Mutations in a minibinder designed against an actinomycete immunity protein

Target, immunity protein 53 of a polymorphic toxin system from Actinomycetes (possibly a single domain): MMDRVIDLDRAAAEIVARAAVWTEVGLGVSPVTWRDGRTAWPYRLENDRALITDPDSLGLRVHGPDGEAELVLVLYRGGWADLDLLIADEIVVEVATVETPDAFGAFLDAVMTRFLGAPSESGTITP

Starting binder, 66 residues: PTEEEQLDRDFLFALAKFEVVMKDPELMKEAGIKPGMTMEEILQKFAKGYDITPEQFEMLLKKYTQ

Predicted starting complex, target first:
């Protein structure tokens, strides 16, 4: 059982705050998933937070506009994030330490920038 | 993607994670991988973020590892 380092409900709020913008730019954002720490594998992931007594992770799945690119992120209450990316038929897997909701928000922004493939707006586009 | 394509993709994510994590002792430690765990048990840990049933997992395990 992992220690409780990050508040997953506050972390989920970071996703909720950003989801409309992601949807607006054409991404397919799935509802946040929750896993209950009371159960063993195989888990059933839940979208309704009220059905979860003791959350041990939250999940985010985002599809690119054509469904060919995909991002899957799982944040564990112990403060580590598990990131899977499929971009241009290449699978990249990463892990990161994310111990606060604010750090998670910054992590989401960085990951989404990579997923969208956009260069730095200031450094690349501005003459 | 179709439901079947998503299931395959999710399993392939777990396999790719296996290859990355098993080469890095620090990641193995953070993932809770212990001496004596089988490949199947390790892949089950990596599939925790996906909605894969035990039957589907066994089918995919045979498909991609045999």

The site lies mostly on target strands, where hydrophobic residues (Val72, Leu86, Ile91, Val93, Val95) mix with charged ones (Arg35, Arg61, Glu70, Asp82, Asp84). A target loop adds Trp41, Pro42 and Tyr43. Binder helix 1 lies across the strands, while helices 3 and 4 meet the loop. All structures and outcomes described here are computed, and none is an experimental measurement.

Round 1. Arg9Val, in binder helix 1, is predicted to weaken binding. The arginine forms a salt bridge with target Glu70, hydrogen-bonds to the Gly67 backbone and rests against Leu86. The valine variant cannot be placed reliably on the target. A short, branched, nonpolar side chain probably suits this polar edge, and the helix itself, poorly.

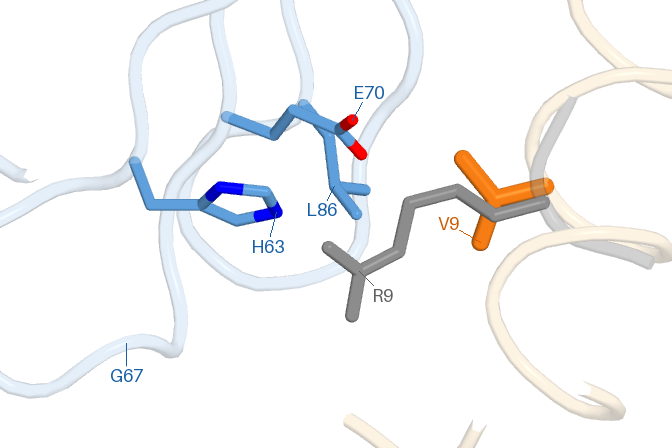
Arg9Val near target Gly67, Glu70 and Leu86, with the old side chain in gray, the new in orange and target residues in blue. Here and below, any dashes link polar atoms that lie close in one sampled model; the text follows the consensus of the predictions, so the two can differ.

Round 2. With Gln44Lys, in helix 3, predicted affinity rises. Both side chains lie against target Trp41, so the contacts do not explain the gain, although a positive charge may suit an aromatic ring and an acidic target. This variant becomes the best design so far.

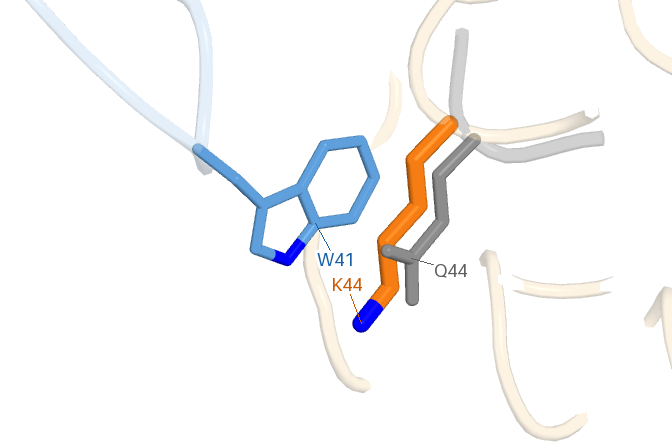
Gln44Lys beside target Trp41.

Round 3. Arg9Leu is computed to be unfavorable and is not kept. Leucine still touches target Leu86 but cannot bond to Glu70 or Gly67. Binder Phe13 trades target Glu70 for Leu85, binder Ala16 reaches Val93, and binder Pro1 leaves His63. A purely hydrophobic side chain seems a poor match for the acidic surroundings of position 9.

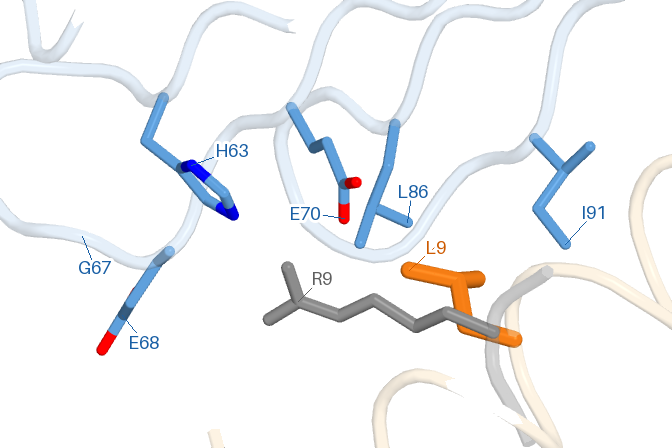
Arg9Leu with target Gly67, Glu68, Glu70 and Leu86.

Round 4. Leu12Val, Lys44Val and Tyr50Arg together are predicted to weaken binding greatly. Beforehand, binder Leu12 grazes target Ile91, Lys44 lies on target Trp41, and the loop residue Tyr50 covers target Val72 while hydrogen-bonding to Asp84. Afterwards, no dependable binding arrangement emerges. Losing the tyrosine or placing valines in helices could each contribute, but the effects cannot be separated, and all three mutations are dropped.

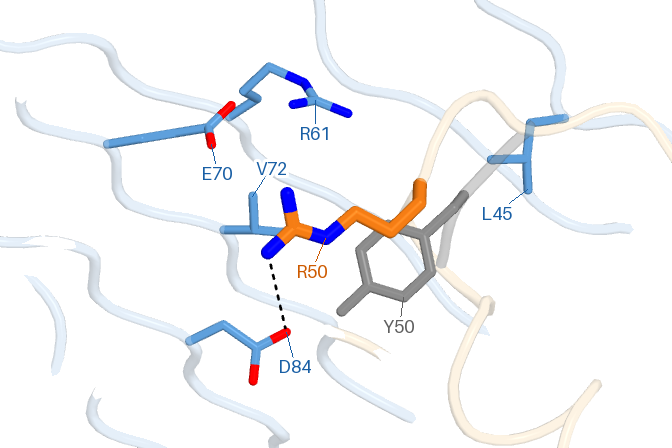
Tyr50Arg with target Arg61, Val72 and Asp84.

Round 5. Predicted affinity falls with Ile52Lys, in the loop after helix 3. Isoleucine only brushes target Trp41, and lysine brushes Trp41 and Pro42. The larger change involves binder Lys48, which leaves target Arg35 and Tyr43 to touch Val72 and form salt bridges with Asp82 and Asp84. These apparently attractive contacts do not account for the decline, and Ile52 stays.

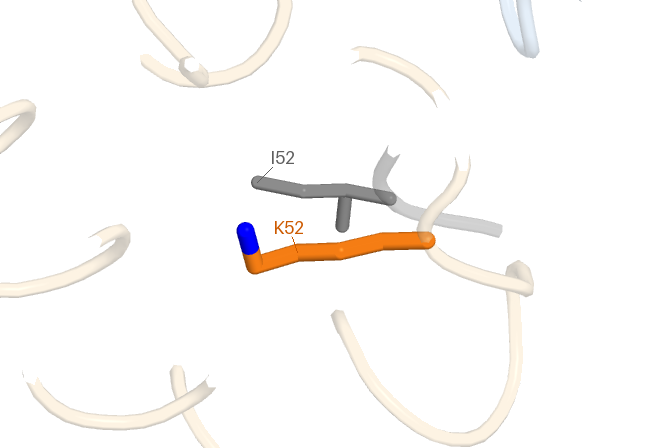
Ile52Lys, with no target residue close enough to be drawn.

Round 6. Arg9His is computed to be strongly unfavorable. In place of a complex in which arginine meets target Gly67, Glu70 and Leu86, the prediction offers no trustworthy pose. Histidine is polar, but its ring may be too short and rigid for this spot. Arg9 remains.

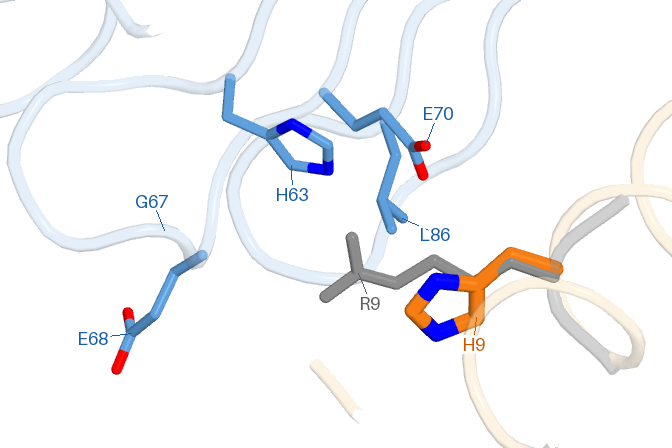
Arg9His near target His63, Gly67, Glu70 and Leu86.

Round 7. For Asp10Thr, in helix 1, predicted affinity falls sharply. The aspartate forms a salt bridge with target Arg61 while sitting near the like-charged Glu70, and with threonine the binder's position becomes uncertain. The salt bridge plausibly outweighs the repulsion, though threonine may also destabilize the helix. Asp10 is retained.

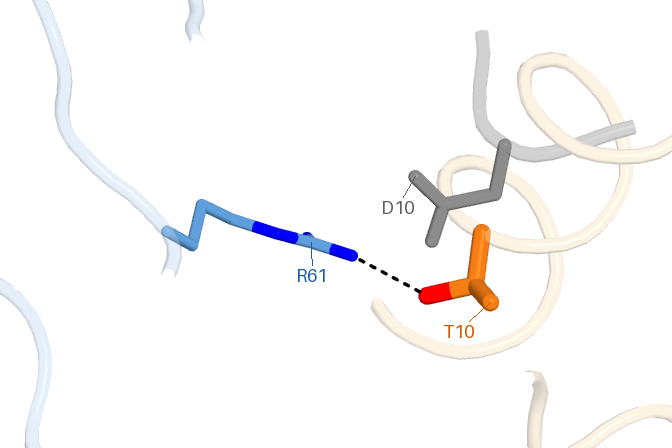
Asp10Thr beside target Arg61.

Round 8. Lys17Arg, further along helix 1, is predicted to strengthen binding. Lysine here touches target Asp82 and Val93 and forms a salt bridge with Asp84. Arginine preserves these contacts, adds a salt bridge to Asp82 and hydrogen-bonds to the backbone of Leu83 and Glu94. Its broad guanidinium group can serve several acceptors at once, which likely explains the gain. The mutation is carried forward.

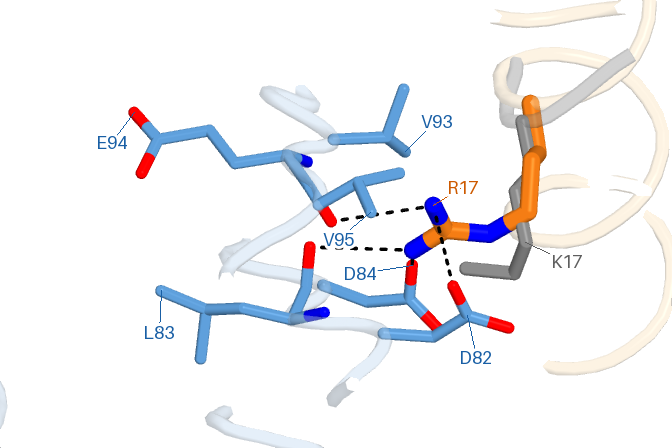
Lys17Arg with target Asp82, Leu83, Asp84, Val93 and Glu94.

Round 9. The combination of Leu12Asn, Leu27Met and Lys48Met is computed to be highly unfavorable. Binder position 12 still skims target Ile91, and position 27 still meets Val95. Met48 keeps target Arg35 and Tyr43 as neighbors, without lysine's repulsion from the arginine. Elsewhere, binder Ala16 and Ala47 reach target Ile91 and Trp41, respectively, while binder Asp51 loses a hydrogen bond to the Leu45 backbone and Pro54 parts from Pro42. These shifts identify no clear cause, and the set is discarded.

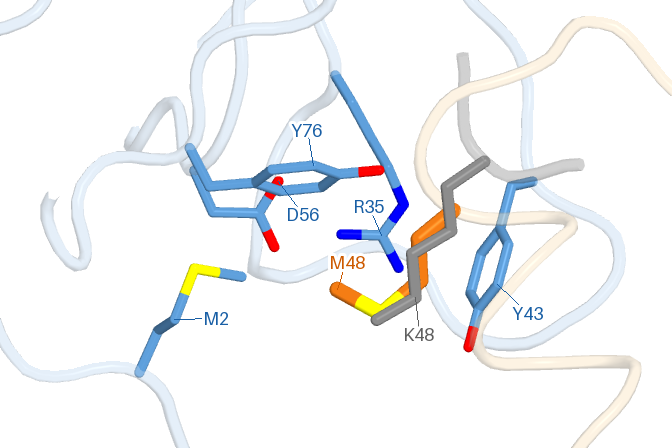
Lys48Met with target Arg35, Tyr43 and Tyr76.

Round 10. Predicted affinity rises when Glu30Arg, Lys48Gln and Pro54Ala are introduced together. In helix 2, Glu30 has no lasting target contact, whereas Arg30 lies against target Trp80. In helix 3, Gln48 replaces repulsion from target Arg35 with a hydrogen bond, keeps Tyr43 and adds Tyr76. In helix 4, Ala54 touches target Trp41 as well as Pro42. Binder Asp51 again loses its hydrogen bond to target Leu45, so that bond appears dispensable. Any of the mutations could be responsible for the gain, and all three enter the best design so far.

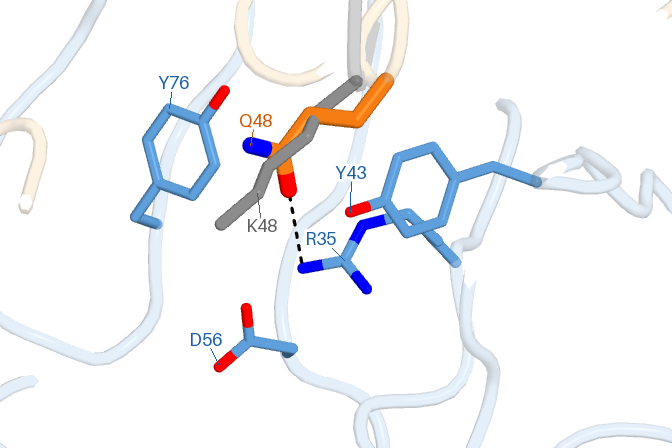
Lys48Gln with target Arg35, Tyr43 and Tyr76.

Round 11. Arg17Glu is predicted to weaken binding substantially and is rejected. Glutamate still reaches target Val93, but the salt bridges and backbone hydrogen bonds disappear. Its negative charge now sits beside target Asp82 and Asp84, presumably turning attraction into repulsion.

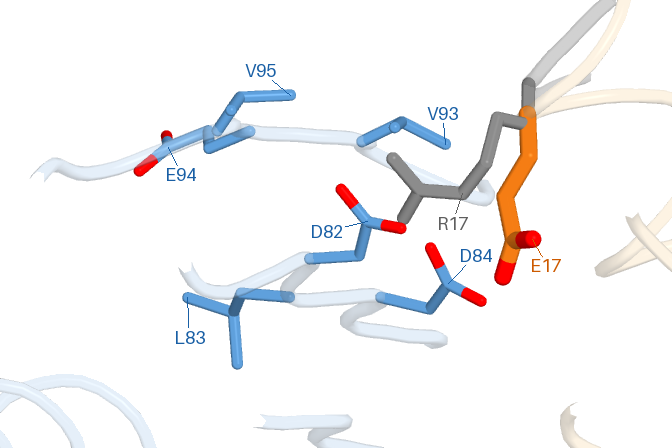
Arg17Glu with target Asp82, Asp84 and Val93.

Round 12. Arg17Ile lowers predicted affinity, so the arginine stays. Isoleucine fits against target Asp82, Asp84 and Val93 but offers neither charge nor hydrogen bonds. Filling the space seems insufficient when the aspartates lose their partner.

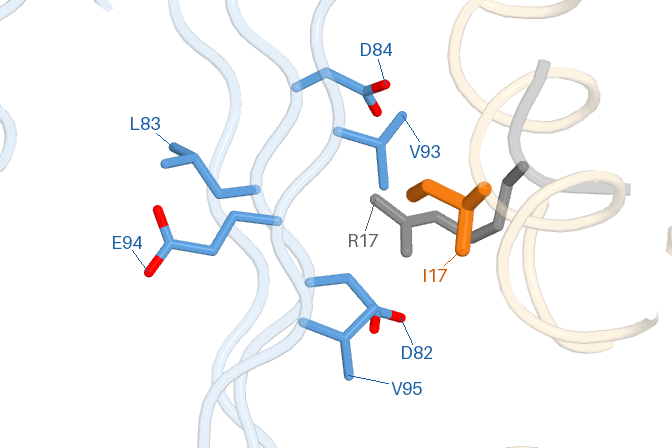
Arg17Ile with target Asp82, Asp84 and Val93.

Round 13. With Leu27Ile, Arg30Phe and Phe57Leu, predicted affinity falls steeply. Ile27 makes only marginal contact with target Val95, against which leucine sits firmly. Phe30 keeps target Trp80 and adds Val95, while Leu57 remains on target Trp41 without an aromatic ring. Binder Gln48 also loses target Tyr76. Poorer packing or the lost positive charge may contribute, but no single mutation can be blamed, and none is kept.

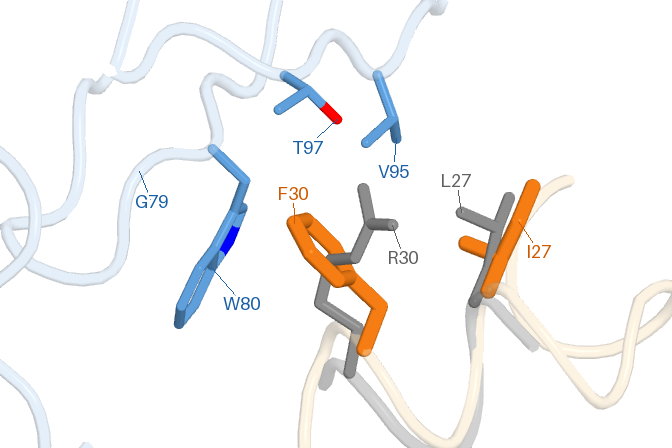
Arg30Phe and Leu27Ile near target Trp80, Val95 and Thr97.

Round 14. Phe46Leu, in helix 3, is computed to be favorable and joins the best design so far. Neither side chain has a persistent contact with the target, so the interface offers no explanation. Better packing within the binder is one possibility.

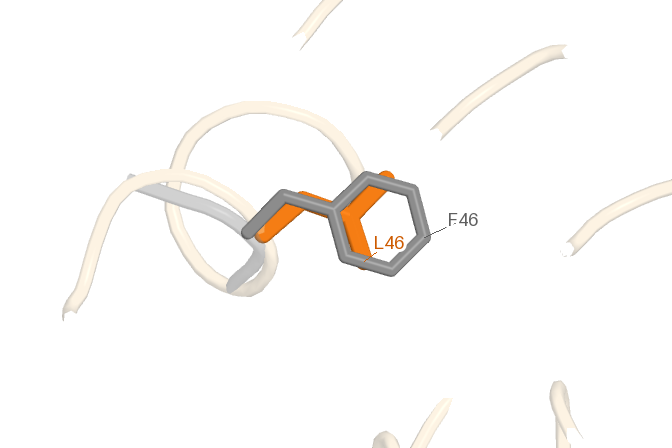
Phe46Leu, with no target residue near enough to be shown.

Round 15. A large fall in predicted affinity follows Arg17Tyr, which is set aside. Tyrosine touches target Asp82 and Val93 but reproduces none of arginine's salt bridges or backbone hydrogen bonds. Binder Ala16 gains contact with target Ile91, evidently without compensating. A bulky neutral ring probably cannot satisfy this acidic patch.

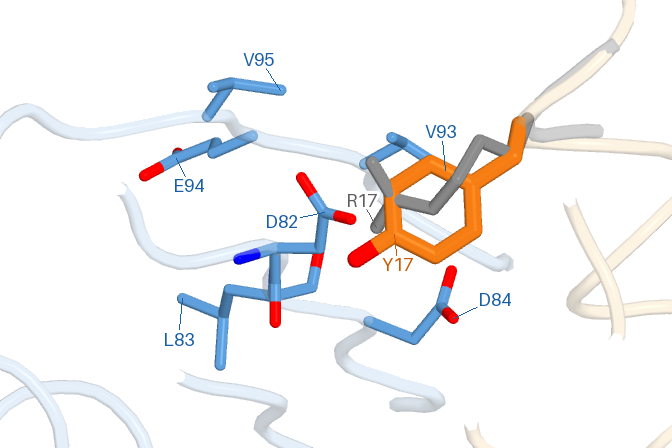
Arg17Tyr with target Asp82, Asp84 and Val93.

Round 16. Arg9Gln leaves predicted affinity essentially unchanged, and Arg9 is kept. Glutamine retains contact with target Leu86 but gives up the bonds to Glu70 and Gly67, while binder Phe13 gains target Leu85. Those bonds therefore seem unnecessary, at least in this later design. Taken with valine, leucine and histidine, the result suggests that a long, flexible, polar side chain matters more here than charge.

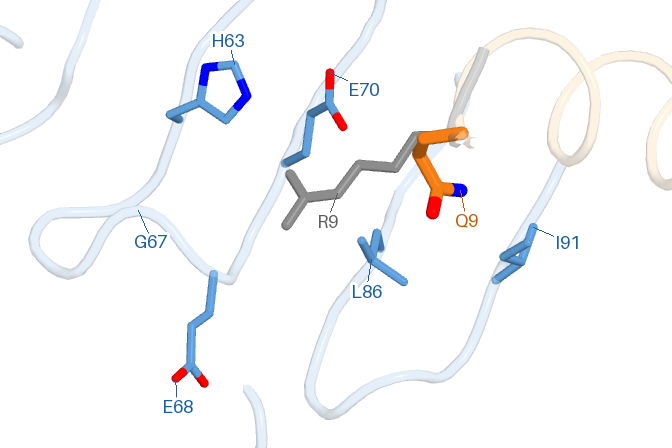
Arg9Gln with target Gly67, Glu70 and Leu86.

The best design overall comes from round 14 and carries Lys17Arg, Glu30Arg, Gln44Lys, Phe46Leu, Lys48Gln and Pro54Ala. It is predicted to bind far more strongly than the starting binder, with a confidently modelled interface.

Final binder: PTEEEQLDRDFLFALARFEVVMKDPELMKRAGIKPGMTMEEILKKLAQGYDITAEQFEMLLKKYTQ

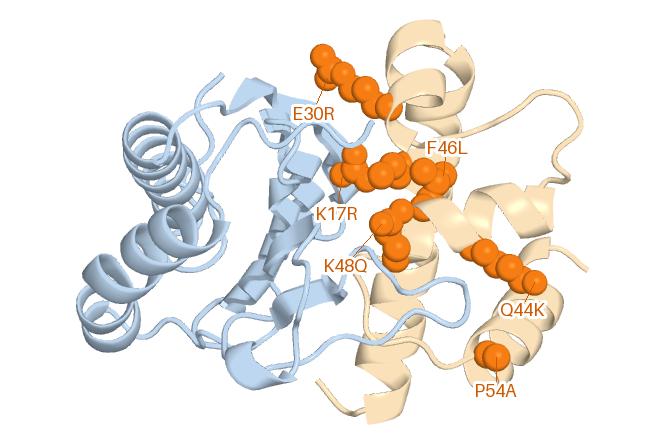
The final complex, with the target in pale blue, the binder in pale orange and side chains that differ from the start as orange spheres.

Against this target, the predictions favor a helix 1 that matches the charges on the strands. Binder position 17 does best with arginine, which engages target Asp82, Asp84 and nearby backbone. Position 10 favors aspartate opposite target Arg61, and position 9 accepts arginine or glutamine. Binder Phe13, Val20 and Leu27 cover the target's hydrophobic strand residues, and Tyr50 spans target Val72 and Asp84, although none of these was varied alone.

Around target Trp41, the modelled interface uses binder Lys44, Ala54 and Phe57, with lysine preferred to glutamine at 44. Binder Gln48 beside target Arg35 and Arg30 on target Trp80 are supported only jointly with Ala54. Away from the interface, leucine is favored over phenylalanine at binder position 46. The predictions disfavor acidic or neutral hydrophobic and aromatic side chains at binder position 17, valine, leucine or histidine at 9, threonine at 10 and lysine at 52.